How does a small helical protein hold on to a surface made largely of loops, where charged side chains and exposed backbone lie among a few hydrophobic groups? That is the problem posed by this site on a bacterial alpha-macroglobulin receptor-binding domain-containing protein. Every structure and outcome here is computed, and none comes from a binding measurement.

Our target is: MIGVKIISGGQTGVDRAALDAALKHGIKCGGWCPAGRLDEFGTIPDRYPVKELEQGSFAERTLQNVKDSDGTAIIYFDKLRGGTEQTVRFCIEQKRPHKLINAAEISVEQAAQLVAEFVREGKISTLNVAGPRQSEWPQGFAYAFRALDISLSRLKL

Our starting minibinder, 67 residues long, is: MSLMEEFKRKKSRHFVKFMDELESIAAELIDYAKEEEGLTEKEAEEEKKEFNKFQIKLGKEFAKLIK

The predicted pose of the binder on its target:
Amino acid sequence: MIGVKIISGGQTGVDRAALDAALKHGIKCGGWCPAGRLDEFGTIPDRYPVKELEQGSFAERTLQNVKDSDGTAIIYFDKLRGGTEQTVRFCIEQKRPHKLINAAEISVEQAAQLVAEFVREGKISTLNVAGPRQSEWPQGFAYAFRALDISLSRLKL
Amino acid sequence: MSLMEEFKRKKSRHFVKFMDELESIAAELIDYAKEEEGLTEKEAEEEKKEFNKFQIKLGKEFAKLIK
């Protein structure tokens, strides 16, 4: 069951957690990042195999990742705002499967189960993961990493 | 983390927030023009495209600055 590929925009926070979880499990990962590989810490480290969208800013690379996936998991806390809300709007406009995971309402274990079910039931080969950057939700990296770590372990079995 | 890395992260965090705010402002202005000034959907798409080109230029210049 290690056929799933994880993509994200490569930003800090939830995006980064998704790439780190994929790398830990030895599964394929990637995605589109903005021109310049910009993130909140400076530039996205070279170890992350994201590619610059030559004619894309932050919004354009977000849209492209939605379009390049079979479904998007959106992991956030309490309310959808900013770029995370924009991702949801893109999923709706593009009629792409998506799953909202509100960390304010569910545990890491419940989130992990929901992601695994979304992947399995949707027969998702490429999963896009989106959520707030580090400054918008300081605990988001840990939550998303743990949820995806558990999800990927369950999908192996 | 060195003092230089902390300064780079602080600049980058503020720049990313600035880019988000610029995008929000541009979206608001385009929505206003559609609702109040007769901007067509096609014209709105063209304005978004030009704004995107501007944001790419800003991002590339910032990336050079922090290297």
């Amino acid at each position: 069951m290690i056929g799933v590929k994880i993509i994200s925009g490569g930003q800090t926070g939830v995006d980064r957690a998704a790439l780190d979880a994929a790398l830990k499990h030895g599964i394929k990962c990637g995605g589109w990042c903005p021109a310049g590989r910009l993130d909140e810490f400076g530039t996205i480290p070279d170890r992350y195999p994201v590619k610059e969208l030559e004619q894309g800013s932050f919004a354009e690379r977000t849209l492209q990742n939605v379009k390049d996936s079979d479904g998007t998991a959106i992991i956030y806390f309490d309310k959808l705002r900013g770029g995370t809300e924009q991702t949801v709007r893109f999923c709706i406009e593009q009629k792409r499967p998506h799953k909202l995971i509100n960390a304010a309402e569910i545990s890491v274990e419940q989130a992990a189960q929901l992601v695994a079910e979304f992947v399995r039931e949707g027969k998702i080969s490429t999963l896009n993961v989106a959520g707030p950057r580090q400054s918008e939700w300081p605990q988001g990296f840990a939550y998303a990493f743990r949820a995806l770590d558990i999800s990927l372990s369950r999908l192996k079995l | 983390m060195s003092l230089m890395e902390e300064f780079k992260r602080k600049k980058s965090r503020h720049f990313v927030k600035f880019m988000d705010e610029l995008e929000s402002i541009a979206a608001e202005l385009i929505d206003y023009a559609k609702e109040e000034e007769g901007l067509t959907e096609k014209e709105a798409e063209e304005e978004k495209k030009e704004f995107n080109k501007f944001q790419i230029k800003l991002g590339k210049e910032f990336a050079k600055l922090i290297k």

The binder meets the site with two helices. The first runs along the target's loop from Leu38 to Gly42 and reaches its Phe58 and Arg133. The second lies against the target's Gln55 to Glu60 and extends back to that loop. Each design makes one swap in the reference, meaning the best design so far, beginning with this sequence.

## Design 1: D20E

On a quick pass, D20E seems to help predicted binding. In the first helix, the binder's Asp20 forms a salt bridge with target Arg133 while sitting near the like charge of target Glu136. Glutamate keeps both relationships, so perhaps its extra methylene allows a more comfortable geometry. Nearby, target Ser57 gains a hydrogen bond from binder Glu23 and loses one between its backbone and binder Asn52. We carry D20E forward.

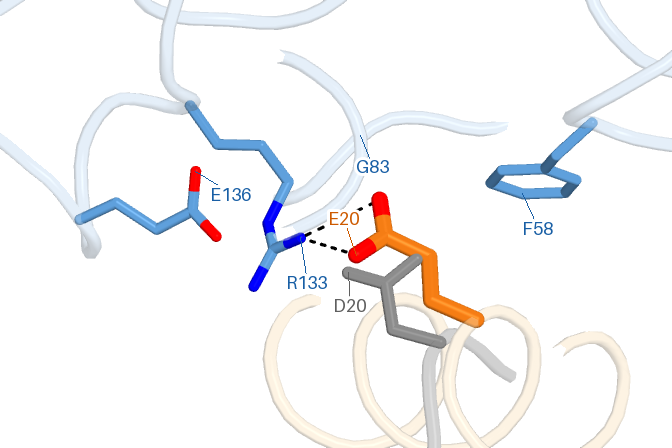
D20E, with the old side chain in gray, the new one in orange, and target Phe58, Gly83, Arg133 and Glu136 in blue. Dashes in these pictures mark polar contacts in a single prediction; the discussion ignores those that don't recur across predictions.

## Design 2: R9L

R9L is likely a large setback for modelled binding. The binder's Arg9, early in the first helix, rests against target Phe41, and with leucine there the binder cannot be placed reliably. Arginine's long chain and flat, charged tip may suit an aromatic neighbour in a way that a shorter, branched hydrocarbon cannot.

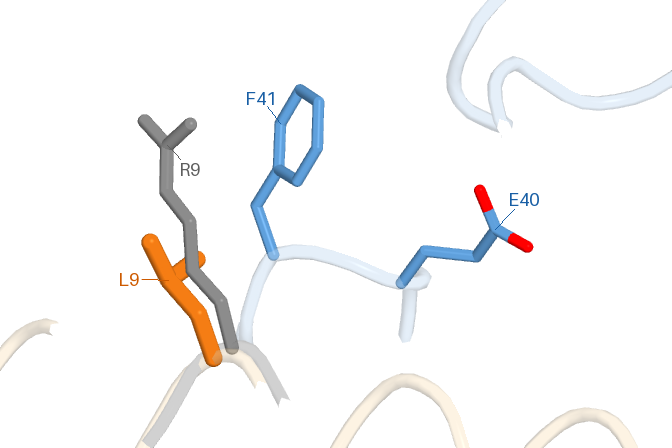
R9L beside target Glu40 and Phe41.

## Design 3: S12T

Here is the binder carrying S12T, which falls far below the reference in predicted binding. Its Ser12 nestles against target Glu40 and Phe41 and hydrogen bonds to the backbone of Gly42. Threonine keeps the hydroxyl, yet no trustworthy arrangement of the complex emerges. The likely reading is that this loop leaves no room for an added methyl.

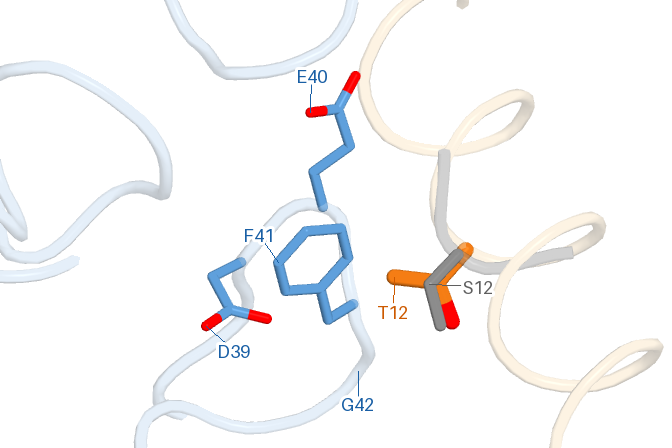
S12T along the target loop from Asp39 to Gly42.

## Design 4: E23V

At a glance, E23V seems to hurt computed binding badly. The binder's Glu23 hydrogen bonds to target Ser57 and the backbone of Ala59, at the start of a target helix, where a carboxylate is generally welcome. Valine's side chain can make neither bond, which may be why the binder's position becomes uncertain.

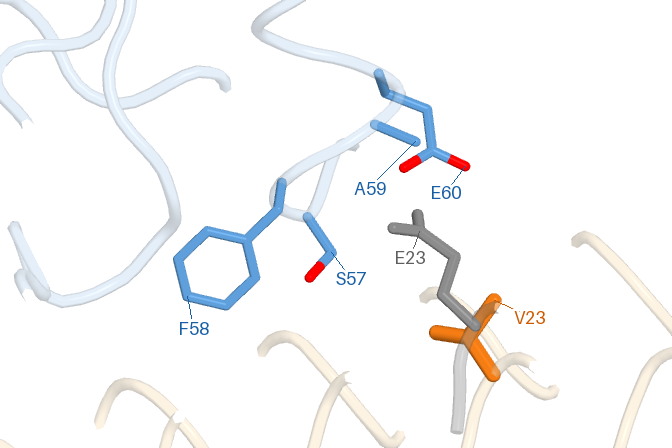
E23V with target Ser57, Phe58, Ala59 and Glu60.

## Design 5: R13H

R13H is likely a step back in predicted affinity. The binder's Arg13 shares a backbone hydrogen bond with target Glu40 and touches both Glu40 and Ser135. Histidine keeps that bond and adds another to Glu40, but gives up Ser135, while binder Ser12 and Val16 lose some contact with the loop. A long, positive side chain may suit this acidic area better.

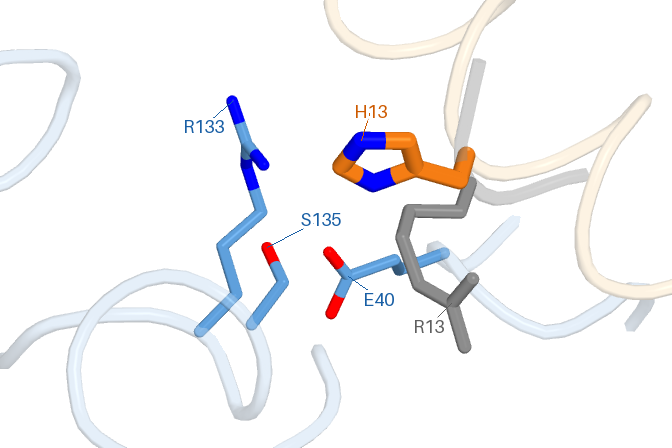
R13H among target Glu40, Arg133 and Ser135.

## Design 6: I66H

With I66H, the binder is predicted to bind less well than the reference. Its Ile66, at the end of the second helix, covers target Gly42, whereas histidine finds no lasting contact. Glycine leaves its backbone accessible, and an aliphatic side chain plausibly settles there more readily than a polar ring.

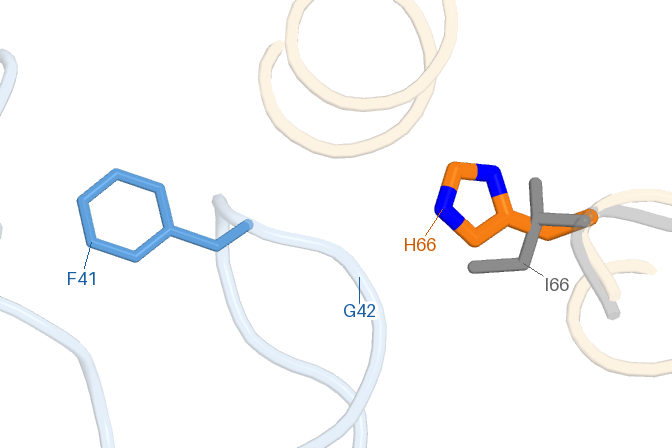
I66H near target Phe41 and Gly42.

## Design 7: K60I

A first look at K60I suggests weaker modelled binding. The binder's Lys60, in the second helix, leans on target Ala35, and isoleucine does the same. The contacts do not explain the loss, though lysine is generally more at home on an exposed helix.

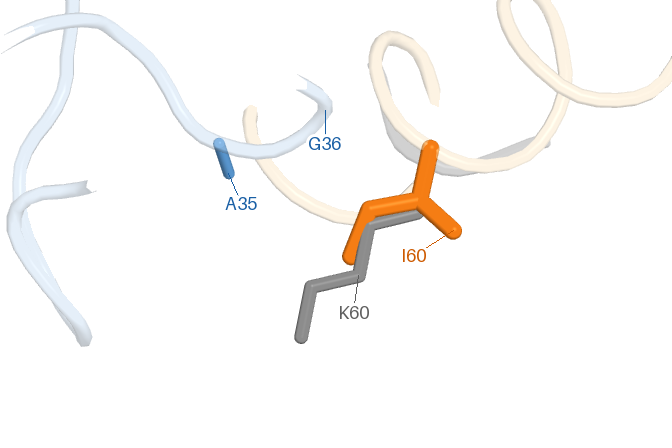
K60I next to target Ala35 and Gly36.

## Design 8: K17L

K17L is likely a setback for computed binding. The binder's Lys17 only grazes target Arg133, as does leucine, and binder Val16 loses its contact with that arginine. Simply removing a positive charge near Arg133 appears not to be enough. The reference still carries only D20E.

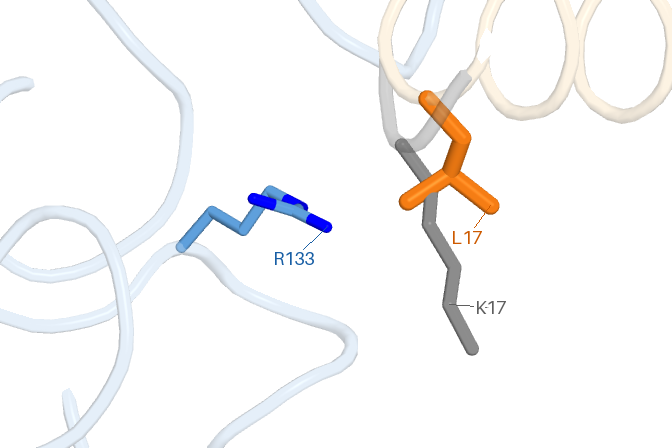
K17L alongside target Arg133.

## Design 9: I56A

Now take the binder carrying I56A, which outperforms the reference in predicted binding. Its Ile56, in the second helix, touches target Ala35, Gln55 and Gly56. Alanine reaches only target Gln55, but binder Lys53 now meets that residue too, and the binder's own Gln55 meets target Ser57. A smaller side chain may let the helix settle against the loop. I56A joins D20E in the reference.

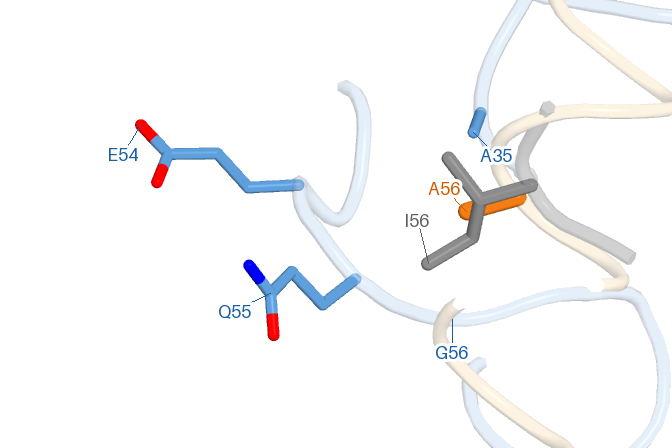
I56A facing target Ala35, Glu54, Gln55 and Gly56.

## Design 10: K17D

In brief, K17D seems to help modelled binding. Where the binder's lysine hardly reached target Arg133, aspartate forms a salt bridge with it. Since leucine also removed the positive charge and fared worse, the gain probably comes from supplying a negative partner. The reference becomes K17D/D20E/I56A.

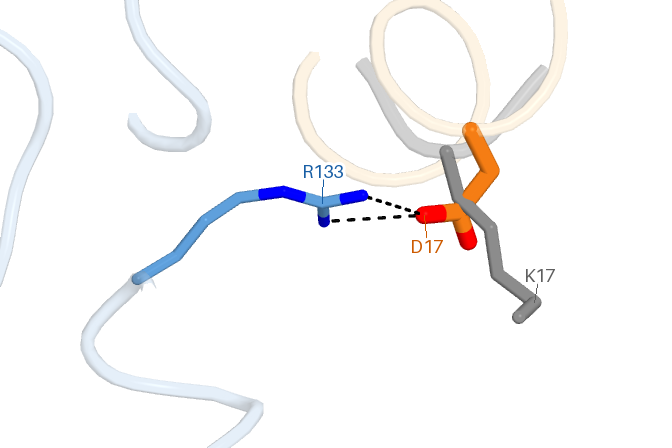
K17D alongside target Arg133.

## Design 11: A56L

A56L is likely a major setback for predicted affinity. Leucine keeps the contact that binder Ala56 makes with target Gln55 and adds Glu54. Over in the first helix, however, binder Phe15 loses target Leu38, and binder Glu23 loses its hold on target Phe58. Bulk here seems to disturb the seating of the whole binder.

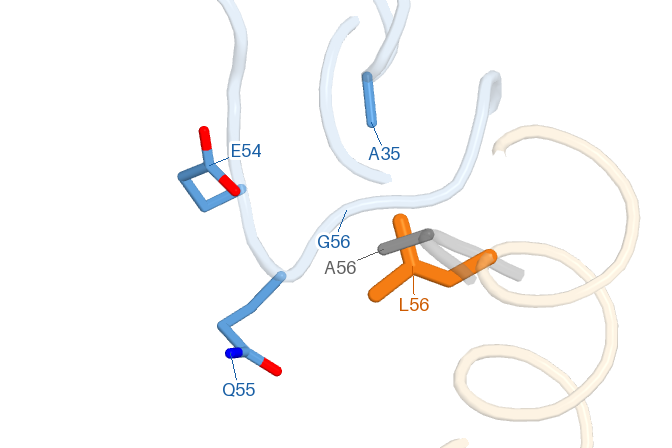
A56L facing target Ala35, Glu54, Gln55 and Gly56.

## Design 12: N52Y

Carrying N52Y, the binder underperforms the reference in computed binding. Its Asn52 makes a backbone hydrogen bond with target Gly56 and also bonds to Glu60. Tyrosine lies against target Ala59 and Glu60 without either bond, and binder Glu23 trades its bonds to the target backbone for one to Gln86. A compact polar residue apparently fits this corner better.

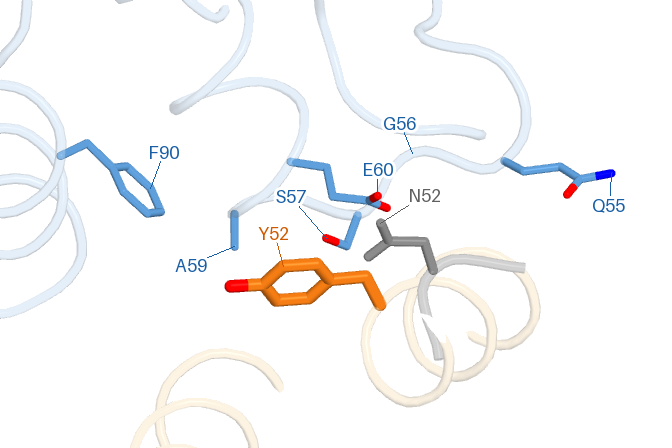
N52Y with target Gln55, Gly56, Ser57, Ala59, Glu60 and Phe90.

## Design 13: A56Q

A quick reading of A56Q is that it hurts predicted binding severely. Unlike the binder's alanine, glutamine reaches target Ala35 and hydrogen bonds to the backbone of target Leu53 and Gln55. Meanwhile, binder Asn52 and Lys53 lose packing against the target. Isoleucine, leucine and glutamine all trail alanine, which points to size as the limit, even when new bonds form.

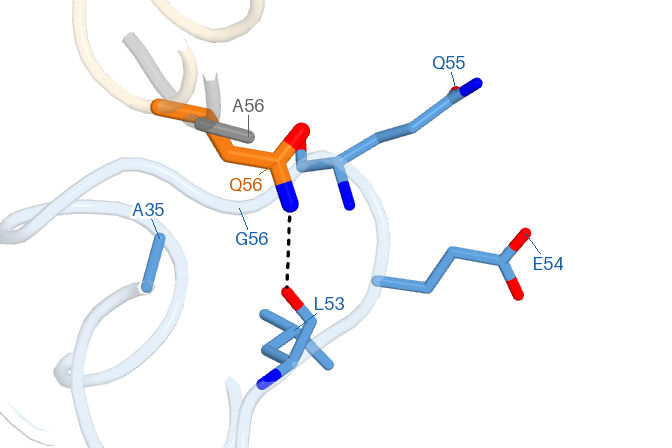
A56Q with target Ala35 and the stretch from Leu53 to Gly56.

## Design 14: F62K

F62K is likely a large step back in modelled binding. The binder's Phe62, in the second helix, sits against target Leu38, and lysine still touches it. The difference is presumably in the quality of that contact, since a flexible, charged chain covers a leucine poorly compared with a broad hydrophobic ring.

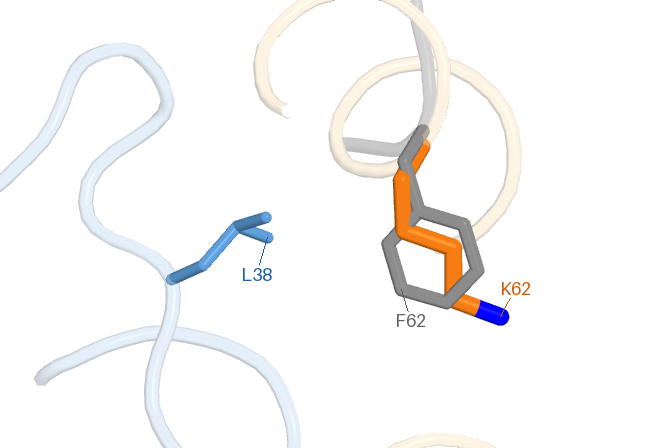
F62K beside target Leu38.

## Design 15: M19L

The binder with M19L is expected to bind far less well than the reference. Both methionine and leucine contact target Phe58 from the first helix, but after the swap, binder Val16 and Glu23 lose their contacts with that ring. Unbranched methionine may mould around it in a way that lets its neighbours fit too.

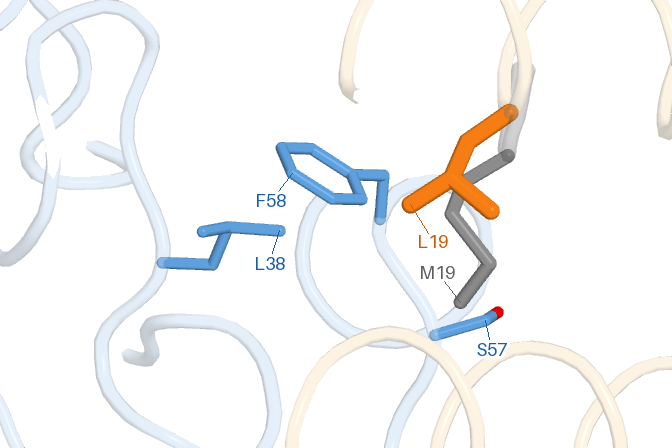
M19L among target Leu38, Ser57 and Phe58.

## Design 16: E20Q

At first sight, E20Q seems neutral for predicted binding. The binder's salt bridge from Glu20 to target Arg133 becomes a hydrogen bond, and the like-charge pairing with target Glu136 disappears. These effects may cancel, particularly with binder Asp17 already pairing with the arginine. The reference keeps Glu20.

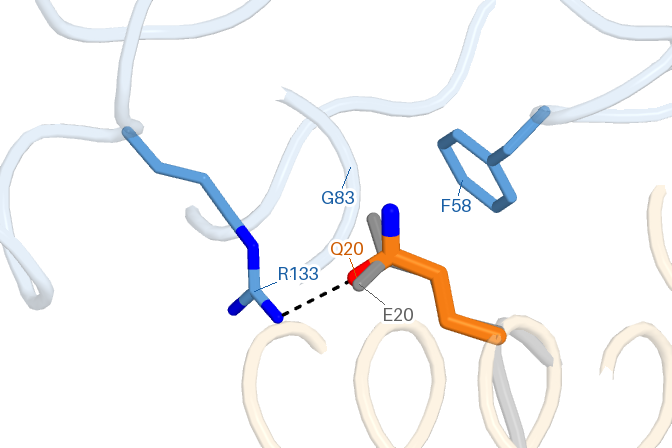
E20Q with target Phe58, Gly83 and Arg133.

## Design 17: V16M

V16M is likely a loss for computed affinity. The binder's Val16 sits centrally, among target Glu40, Phe58 and Arg133. Methionine keeps the latter two and reaches Leu38 and Asp39, but loses Glu40. Its wider reach brings no benefit, suggesting that this space prefers a compact shape.

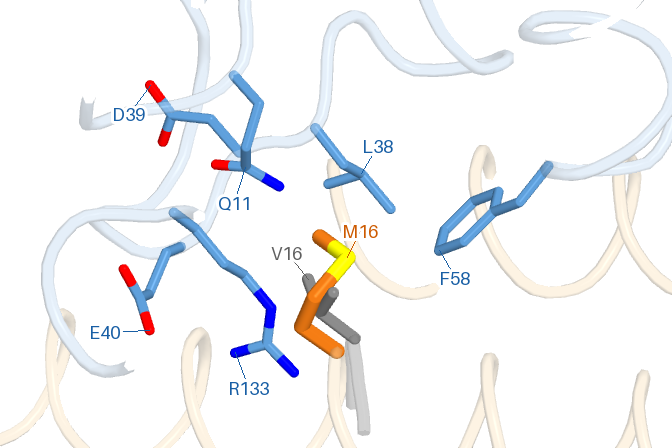
V16M amid target Gln11, Leu38, Asp39, Glu40, Phe58 and Arg133.

## Design 18: V16K

Here is the binder carrying V16K, which trails the reference by a wide margin in predicted binding. Lysine touches target Gln11, Glu40 and Arg133, but loses valine's contact with Phe58 and brings a positive charge close to the arginine. Repulsion probably compounds the poor fit, despite a new salt bridge between binder Lys60 and target Glu54.

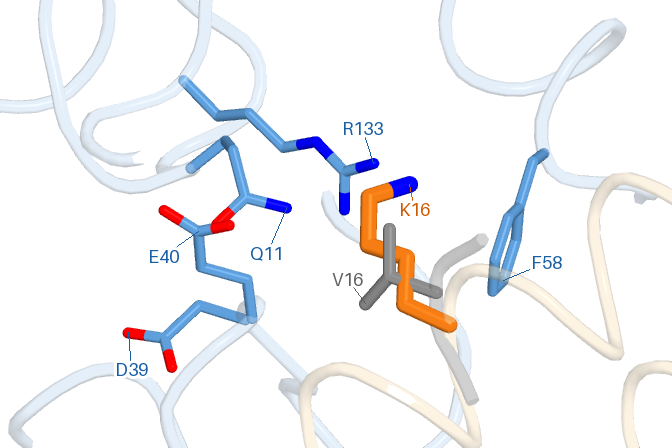
V16K amid target Gln11, Asp39, Glu40, Phe58 and Arg133.

## What this target wants

The best design of the series is K17D/D20E/I56A, with a confidently modelled interface and far better predicted binding than the start.

Its sequence is: MSLMEEFKRKKSRHFVDFMEELESIAAELIDYAKEEEGLTEKEAEEEKKEFNKFQAKLGKEFAKLIK

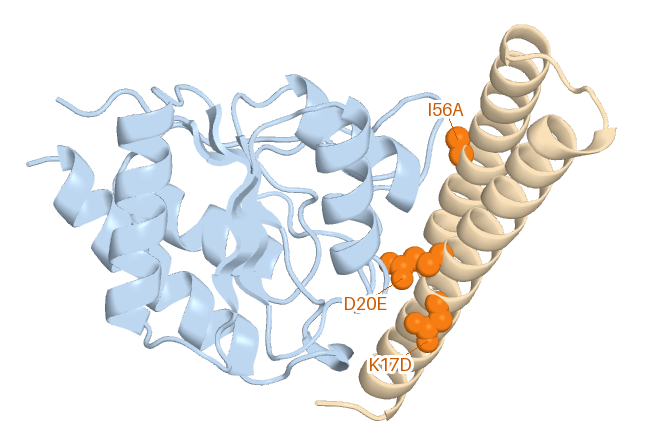
The whole final complex, with the target pale blue, the binder pale orange, and the side chains of K17D/D20E/I56A as orange spheres.

The predictions favor a closely fitted hydrophobic centre. On the binder, that means compact Val16 and flexible Met19 against target Phe58, aromatic Phe62 against target Leu38, and aliphatic Ile66 over target Gly42.

Around that centre, they favor polar residues matched to the target's backbone: a small Ser12, an acidic Glu23 and a compact Asn52 on the binder. Its long, basic Arg9, Arg13 and Lys60 each do better than the one alternative tried. Facing target Arg133, the binder does best with aspartate at position 17 and glutamate at position 20, where glutamine serves about equally well once Asp17 is present.

What the predictions argue against is bulk at binder positions 12, 52 and 56, positive charge at 16 and 62, and trading the polar residues at the rim for hydrophobic ones. At position 56 in particular, they favor a small alanine, which touches little itself but appears to leave its neighbours room to reach the target.